Q: The target is a MerR-family HTH transcriptional regulator from Entomoplasmatales: MKKLYLKDISKEIDLPEYVLRFYDKKGLIPFMNRDENNYRYIYYDKVSWLKTISCLKKAGMPLKEIKKYVDLALVGEQTFEERLKIILKQEKETLKQIEVLKEQLEFIQYKKEFYNKKSK

The starting binder is a nanobody, numbered sequentially: EVQLVESGGGLVKPGGSLRLSCAASGFTISDYIMAWFRQAPGKEREFVSAILTDGDTVYADSVKGRFTISRDNAKNSLYLQMNSLRAEDTAVYYCAAFRWGYGGPSKSYWGQGTLVTVSS

A model of the two together, with the target as the first chain:
């Protein structure tokens, strides 16, 4: 079974080692191991799980919700619907953020047109 | 040494109420994700409800609003209050315990189940 240490993990999922240590400290990586020299590692088959956690964090999901998602996964396949609800809630929040950014862009475009008009 | 013992099952009329208990021994339930599952004849076991270590609760859609999970840490016991019971709630109900250990999931524990029959 292949072990990946923080340096290897960092390359595999494109996150700095200090971010991985932060996630581990916050309880987001419950499958993290320590070797006899106290160095952190995961087994390779956990890379996809860590990628999922990273994506949820980047999407802006609160740490408490990510932990709930991870804990429900521990319970098993029978919690797929409950985990889907967590994902759907985050989708709704992400859509709201997109609308805010669209409004901000409209203002910027207005100022751009204003200044272009004056330069002529 | 670890045991989960469910009790409180029985025959109840539709619309009635029943309270299930699960007495835990050999471990402290507040350190675990505690859950109820059920299995109707000829069907797969399904998730009913869980209470997480921080006290947050999760319910399957089919029982939300009718069932309430709770725990009593002093008695080391888990409960399921079942109200507005329906024929489709007929099943063997199982108490289960899950925990993250070092490096991944720790051994899960399961009770033997208690039968709930909802029938006129």
């Amino acid at each position: 079974m292949k072990k990946l240490y923080l340096k290897d993990i960092s390359k595999e999922i494109d996150l700095p080692e200090y971010v991985l240590r932060f996630y581990d400290k916050k309880g987001l990586i419950p499958f993290m191991n320590r070797d006899e020299n106290n160095y952190r590692y995961i087994y390779y088959d956990k890379v996809s799980w860590l990628k999922t956690i990273s994506c949820l964090k980047k999407a802006g999901m609160p740490l408490k919700e990510i932990k709930k998602y991870v804990d429900l996964a521990l319970v098993g396949e029978q919690t797929f619907e409950e985990r889907l609800k967590i994902i759907l809630k985050q989708e709704k929040e992400t859509l709201k953020q997109i609308e805010v950014l669209k409004e901000q862009l409209e203002f910027i475009q207005y100022k751009k047109e204003f200044y272009n008009k004056k330069s002529k | 040494e670890v045991q989960l013992v469910e009790s409180g099952g029985g025959l109840v009329k539709p619309g009635g109420s029943l309270r299930l208990s699960c007495a835990a021994s050999g471990f402290t339930i507040s350190d675990y994700i505690m859950a109820w599952f059920r299995q109707a004849p000829g069907k797969e076991r399904e998730f009913v409800s869980a209470i997480l270590t921080d006290g947050d609760t999760v319910y399957a859609d089919s029982v939300k609003g009718r069932f309430t999970i709770s725990r009593d840490n002093a008695k080391n016991s888990l409960y399921l209050q079942m109200n507005s019971l329906r024929a489709e709630d007929t099943a063997v109900y199982y108490c289960a315990a899950f925990r993250w250990g070092y490096g991944g999931p720790s051994k899960s524990y399961w009770g033997q189940g208690t039968l709930v029959t909802v029938s006129s």

Where is the site?

A: It is mostly helical, with hydrophobic target residues Leu72, Leu74 and Val75 among charged Lys68, Asp71 and Glu82, plus loop residues such as Pro30. Every structure and outcome here is computed, not measured.

Q: What about valine in place of the binder's CDR3 Trp100?

A: Trp100 touches target Pro30, Val70 and Leu74 and hydrogen-bonds to Asp71. Predicted affinity is about unchanged. Valine keeps Pro30 and Leu74, which may suffice. Only improvements carry forward, so the start remains the running best.

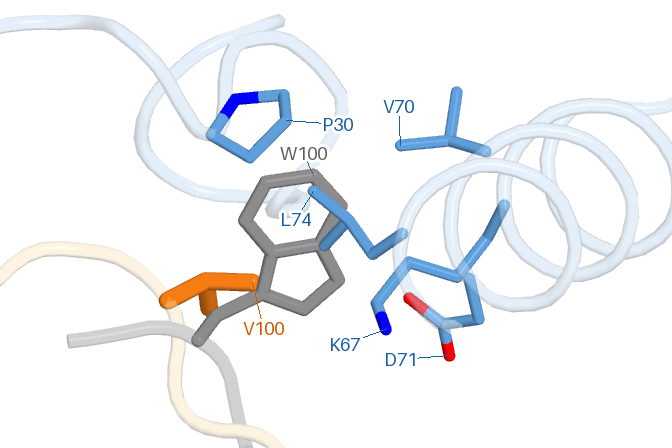
Valine (orange) in place of Trp100 (gray), with target Pro30, Asp71 and Leu74 (blue). Only one of the repeated predictions is pictured each time, with dashes for its possible hydrogen bonds; the description keeps to bonds found in a majority of the models.

Q: Lysine in place of Val58 and leucine in place of Gly104?

A: Val58, in CDR2, rests on target Leu72 and Glu82; Gly104, in CDR3, grazes Pro30 and Phe31. The design greatly underperforms in silico. No reliable pose emerges; buried charge or crowding might be responsible.

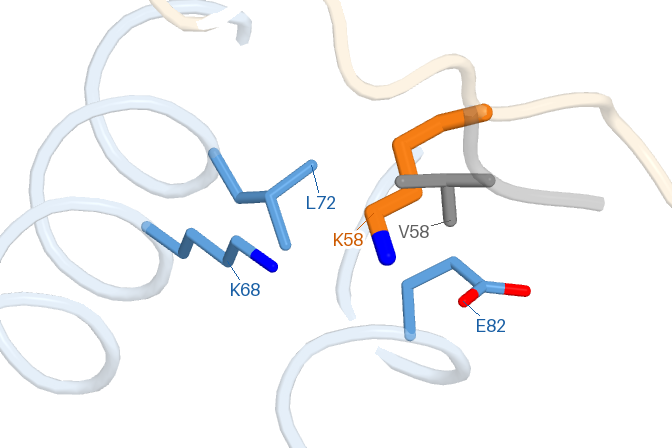
Lysine in place of Val58, with target Lys68, Leu72 and Glu82.

Q: Methionine in place of Phe98?

A: This CDR3 ring covers target Leu74 and Val75. The design is level by the score. Methionine keeps both contacts, suggesting aromaticity is dispensable.

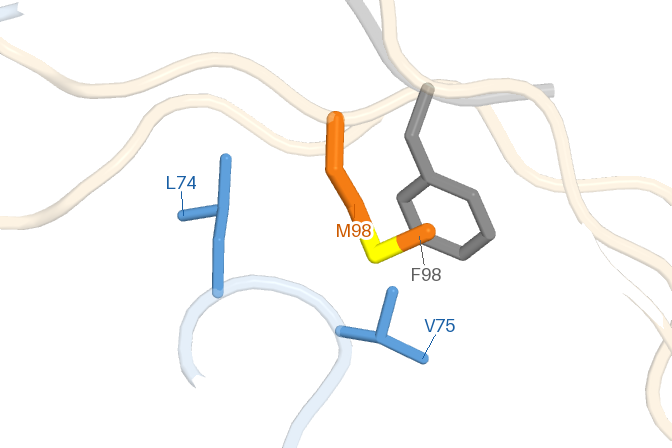
Methionine in place of Phe98, with target Leu74 and Val75.

Q: Arginine in place of Ile33 and phenylalanine in place of Trp100?

A: Ile33, in CDR1, meets target Asp71, as does Trp100. Predicted affinity is far lower. Arginine might seem suited to that acid, but with the pose uncertain, neither mutation can be singled out.

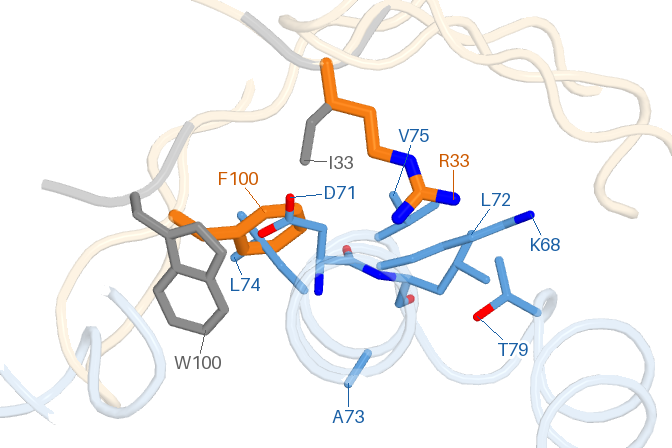
Arg33 and Phe100 overlaid on the earlier pose, with target Asp71 and Leu74.

Q: Methionine in place of Phe98, histidine in place of Arg99 and methionine in place of Gly104?

A: Phe98 covers target Leu74, which Arg99 only brushes; Gly104 skims Pro30 and Phe31. The design is inferior by the score, with no dependable pose. Met98 alone is tolerated, so suspicion falls on the others or the combination.

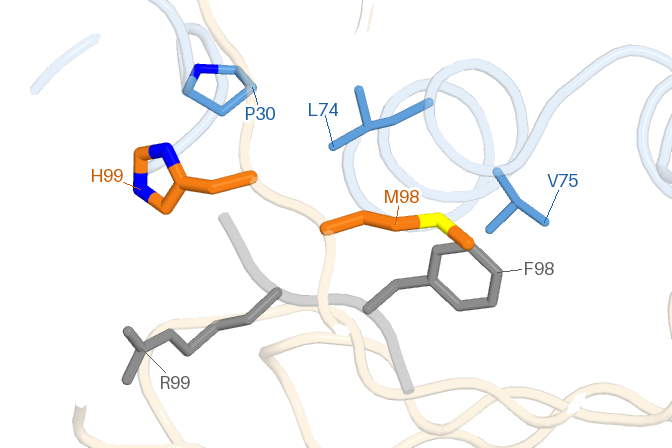
Mutations to Met98 and His99, with target Pro30, Leu74 and Val75.

Q: Glutamate in place of both Leu52 and Gly101?

A: Leu52, in CDR2, leans on target Lys68; Gly101, in CDR3, grazes Pro30. This underperforms heavily in silico and cannot be placed confidently. Perhaps desolvating the acids costs more than pairing with lysine returns.

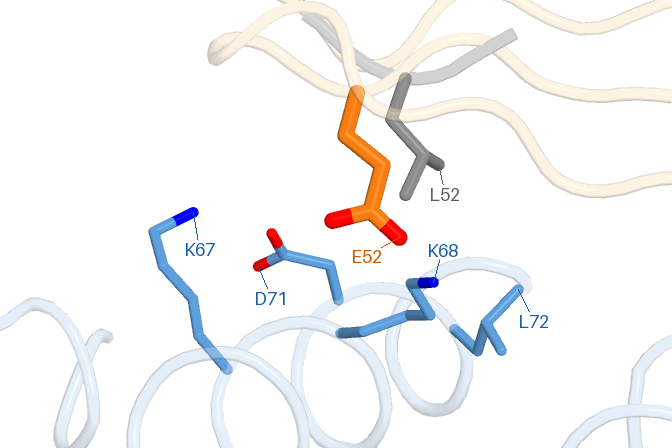
Glutamate in place of Leu52, with target Lys68, Asp71 and Leu72.

Q: Glycine in place of Phe98 and phenylalanine in place of Trp100?

A: Both original rings contact target Leu74. Predicted affinity is lower. The pose is unresolved, but glycine plausibly leaves hydrophobic surface uncovered.

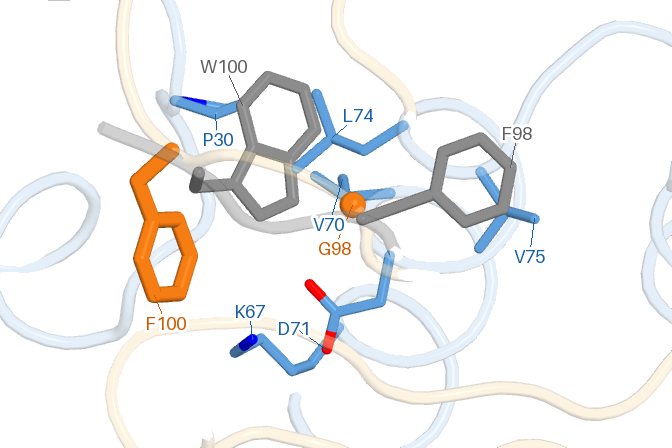
Mutations to Gly98 and Phe100, with target Pro30, Leu74 and Val75.

Q: Valine in place of Ile33?

A: Ile33 lies against target Asp71. The design outperforms the start in silico and becomes the running best. Valine also reaches target Leu74, and Asp71 now hydrogen-bonds to binder Thr53 instead of Trp100. The smaller side chain may let CDR2 settle closer.

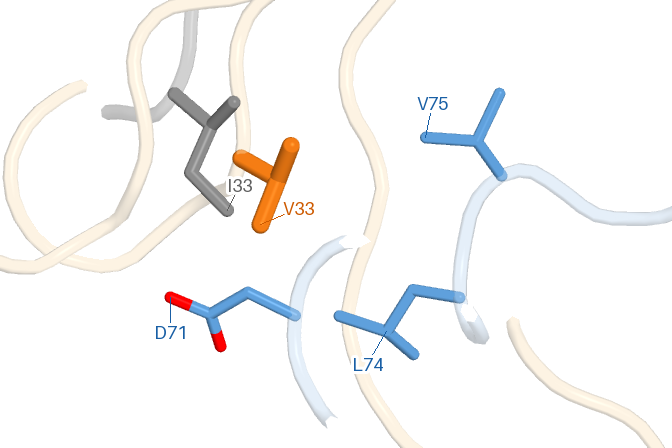
Valine in place of Ile33, with target Asp71, Leu74 and Val75.

Q: Glutamine in place of Pro105?

A: This CDR3 proline now has no consistent target contact. The design is inferior by the score. Glutamine only grazes target Lys46, while binder Val33 loses target Leu74, and binder Trp100 loses target Trp49 and Val70. Proline probably shapes the loop.

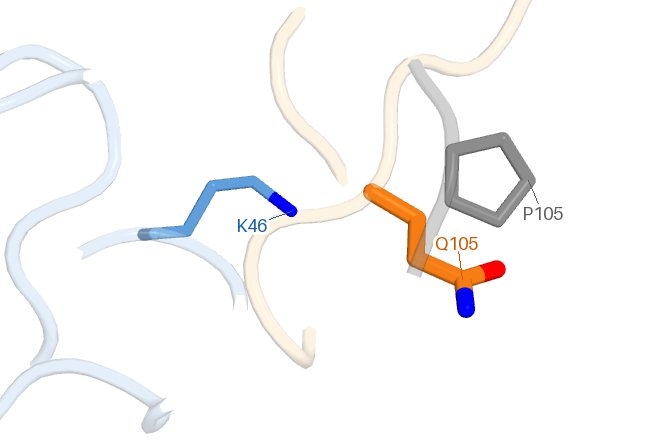
Glutamine in place of Pro105, with target Lys46.

Q: Leucine in place of Thr53?

A: Thr53 hydrogen-bonds to target Asp71 through backbone and side chain. Predicted affinity holds steady. Leucine retains the packing and backbone bond, so the hydroxyl seems unnecessary.

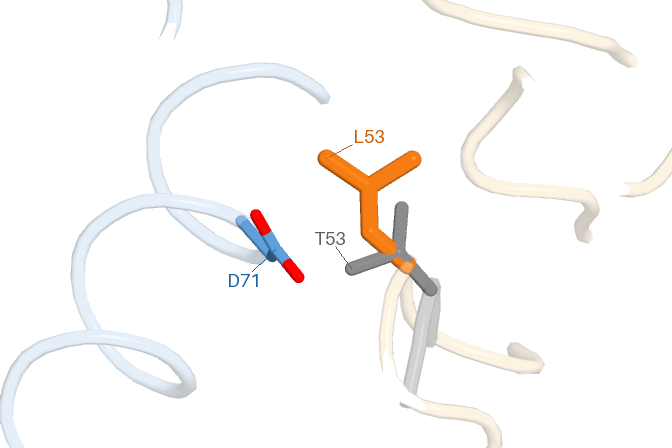
Leucine in place of Thr53, with target Asp71.

Q: Isoleucine in place of Val33, glycine in place of Arg99 and arginine in place of Tyr102?

A: Val33 touches target Asp71 and Leu74, Arg99 brushes Leu74, and CDR3's Tyr102 rests on target Phe31, Asn33 and Tyr43. The design roughly ties in silico. Ile33 adds target Val75 and Arg102's backbone bonds to target Asn33, possibly offsetting the lost ring.

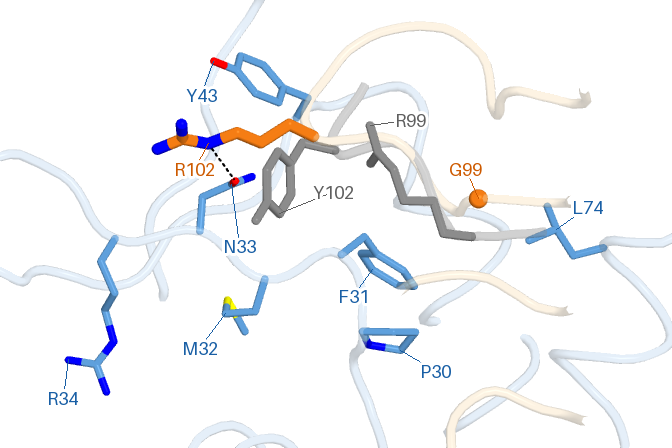
Mutations to Arg102 and Gly99, with target Asn33, Tyr43 and Leu74.

Q: Alanine in place of both Val33 and Tyr102, with leucine in place of Arg99?

A: The same contacts are at stake. By the score this is far inferior, and no trustworthy pose results. Trimming two packing side chains together may remove too much surface.

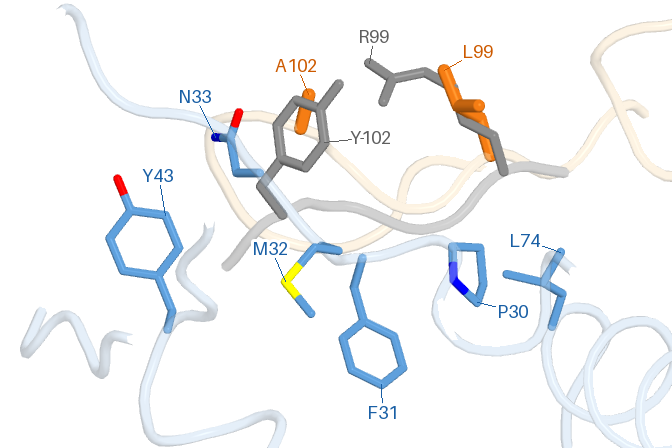
Ala102 and Leu99 overlaid on the earlier pose, with target Phe31, Tyr43 and Leu74.

Q: Valine in place of Phe98, asparagine in place of Tyr102 and arginine in place of Ser106?

A: Phe98 and Tyr102 pack as before; Ser106, in CDR3, bonds to target Leu74's backbone. Predicted affinity is similar. Val98 loses target Val75 and Asn102 makes little contact. Possibly compensating, binder Val33 picks up Val75, and Arg106 keeps the bond while lying against Leu74.

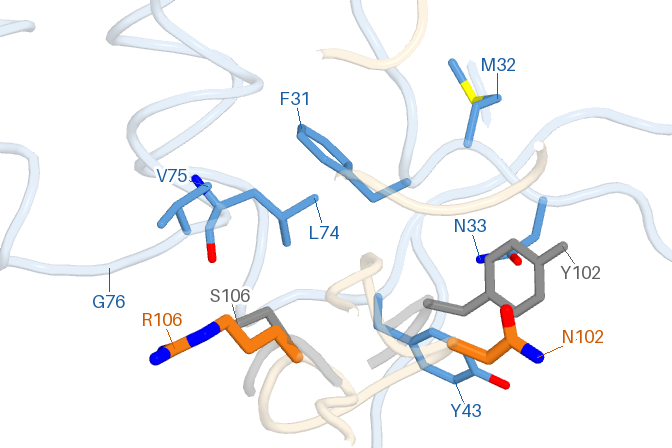
Mutations to Asn102 and Arg106, with target Asn33, Tyr43 and Leu74.

Q: Isoleucine in place of Phe98?

A: The ring sits on target Leu74 and Val75. The design underperforms in silico. Isoleucine keeps both, though binder Val33 loses Leu74. The contacts do not clearly explain the drop.

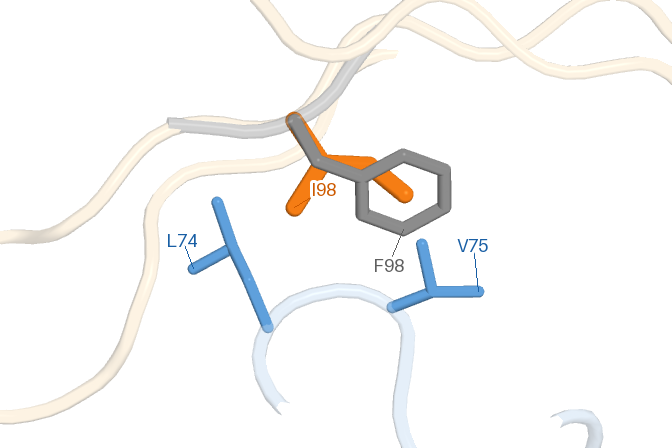
Isoleucine in place of Phe98, with target Leu74 and Val75.

Q: Leucine in place of Thr53, glutamate in place of Asp56 and glycine in place of Tyr102?

A: Thr53 bonds to target Asp71, CDR2's Asp56 hardly reaches target Lys68, and Tyr102 covers target Phe31, Asn33 and Tyr43. Predicted affinity is higher, making this the running best. Leu53 keeps the backbone bond, Gly102 makes little contact, and the longer Glu56 forms a salt bridge with Lys68. That bridge may help, but its contribution is not isolated here.

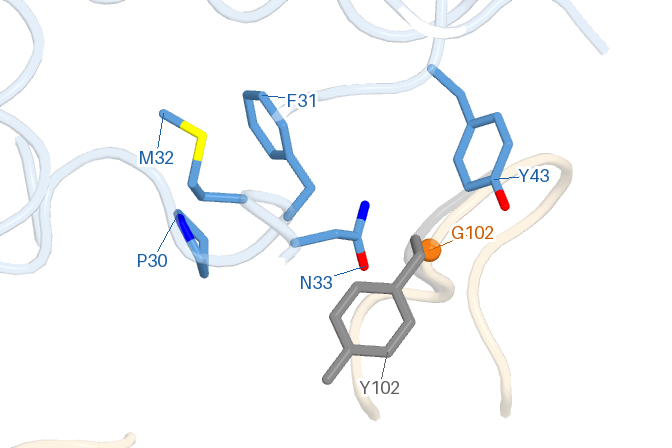
Glycine in place of Tyr102, with target Phe31, Asn33 and Tyr43.

Q: Glycine in place of Arg99 and proline in place of Ser106?

A: Both now only skim target Leu74. The design is superior by the score and becomes the running best. Pro106 presses against Leu74, while Gly99 stays peripheral and binder Val33 loses that contact. Together the mutations may favor a better-fitting loop.

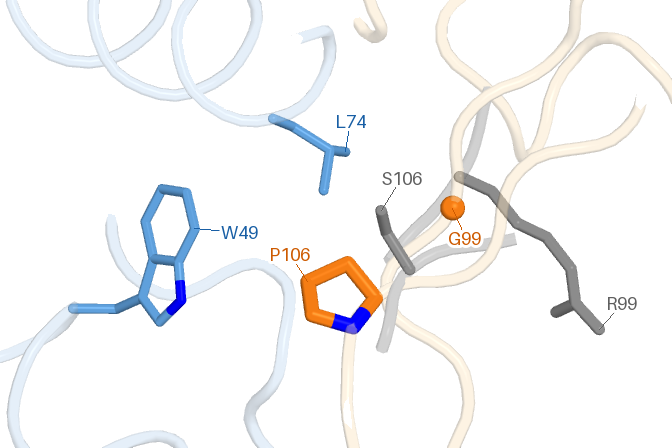
Mutations to Pro106 and Gly99, with target Trp49 and Leu74.

Q: Aspartate in place of Glu56?

A: Glu56 pairs with target Lys68. The design performs comparably in silico. Aspartate loses the salt bridge, suggesting it matters little here, though a new backbone bond from binder Arg45 to target Gln78 could compensate.

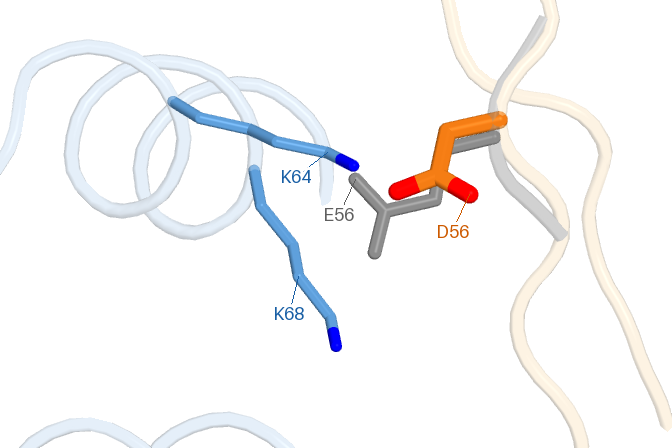
Aspartate in place of Glu56, with target Lys64 and Lys68.

Q: Phenylalanine in place of Tyr59?

A: This CDR2 tyrosine just brushes target Glu82. Predicted affinity hardly moves. Phenylalanine sits similarly, so the hydroxyl appears unimportant.

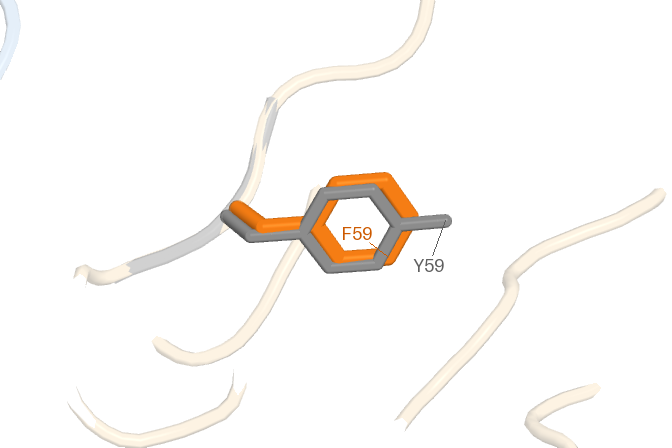
Phenylalanine in place of Tyr59, with no target residue near enough to draw.

Q: Threonine in place of Leu53 and serine in place of Gly104?

A: Leu53's backbone bonds to target Asp71, and Gly104's now to target Asp45 and Lys46. The design is inferior by the score. Threonine adds a bond to Asp71, but Ser104 loses Asp45 and binder Gly102 loses its bond to Lys46. Since threonine and leucine tie earlier, serine is the likelier cause.

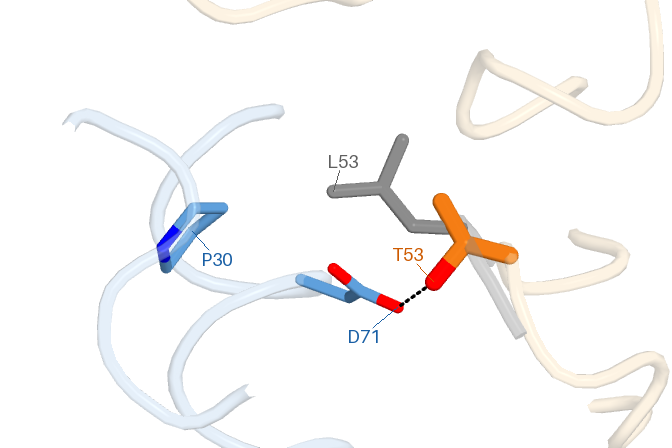
Threonine in place of Leu53, with target Pro30 and Asp71.

Q: Which design is best overall?

A: The one carrying Val33, Leu53, Glu56, Gly99, Gly102 and Pro106, with a confident model and far higher predicted affinity than the start: EVQLVESGGGLVKPGGSLRLSCAASGFTISDYVMAWFRQAPGKEREFVSAILLDGETVYADSVKGRFTISRDNAKNSLYLQMNSLRAEDTAVYYCAAFGWGGGGPPKSYWGQGTLVTVSS

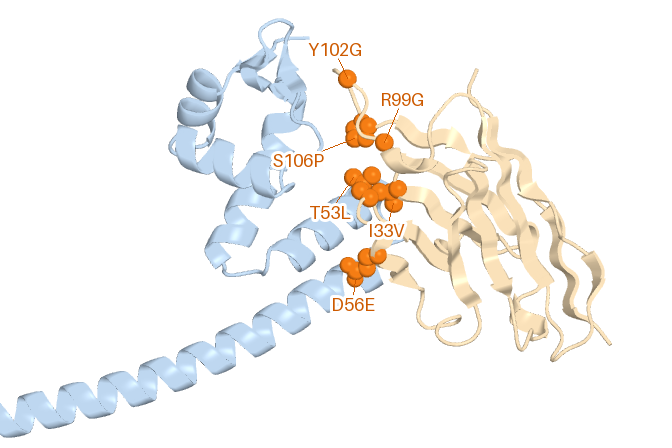
The final complex, target pale blue and binder pale orange, with mutated side chains as orange spheres.

Q: What does this target want from a binder?

A: The predictions favor hydrophobic cover around target Leu74 and Val75, from binder Phe98, Trp100, Pro106 and framework Phe37, with binder Phe47 and Val58 extending the interface to target Glu82. Target Asp71 suits a compact valine at binder position 33 and a backbone hydrogen bond from 53. Target Lys68 takes binder Leu52, with either acid tolerated at 56. In CDR3, they favor keeping Pro105 and using glycines at 102 and 104, whose backbones reach the target's Asp45 and Lys46 region.

They disfavor isoleucine at 98 and glutamine at 105. Charges at 33, 52, 58 or 101, glycine at 98 and side chains at 104 also look risky, though that evidence comes only from combined mutations.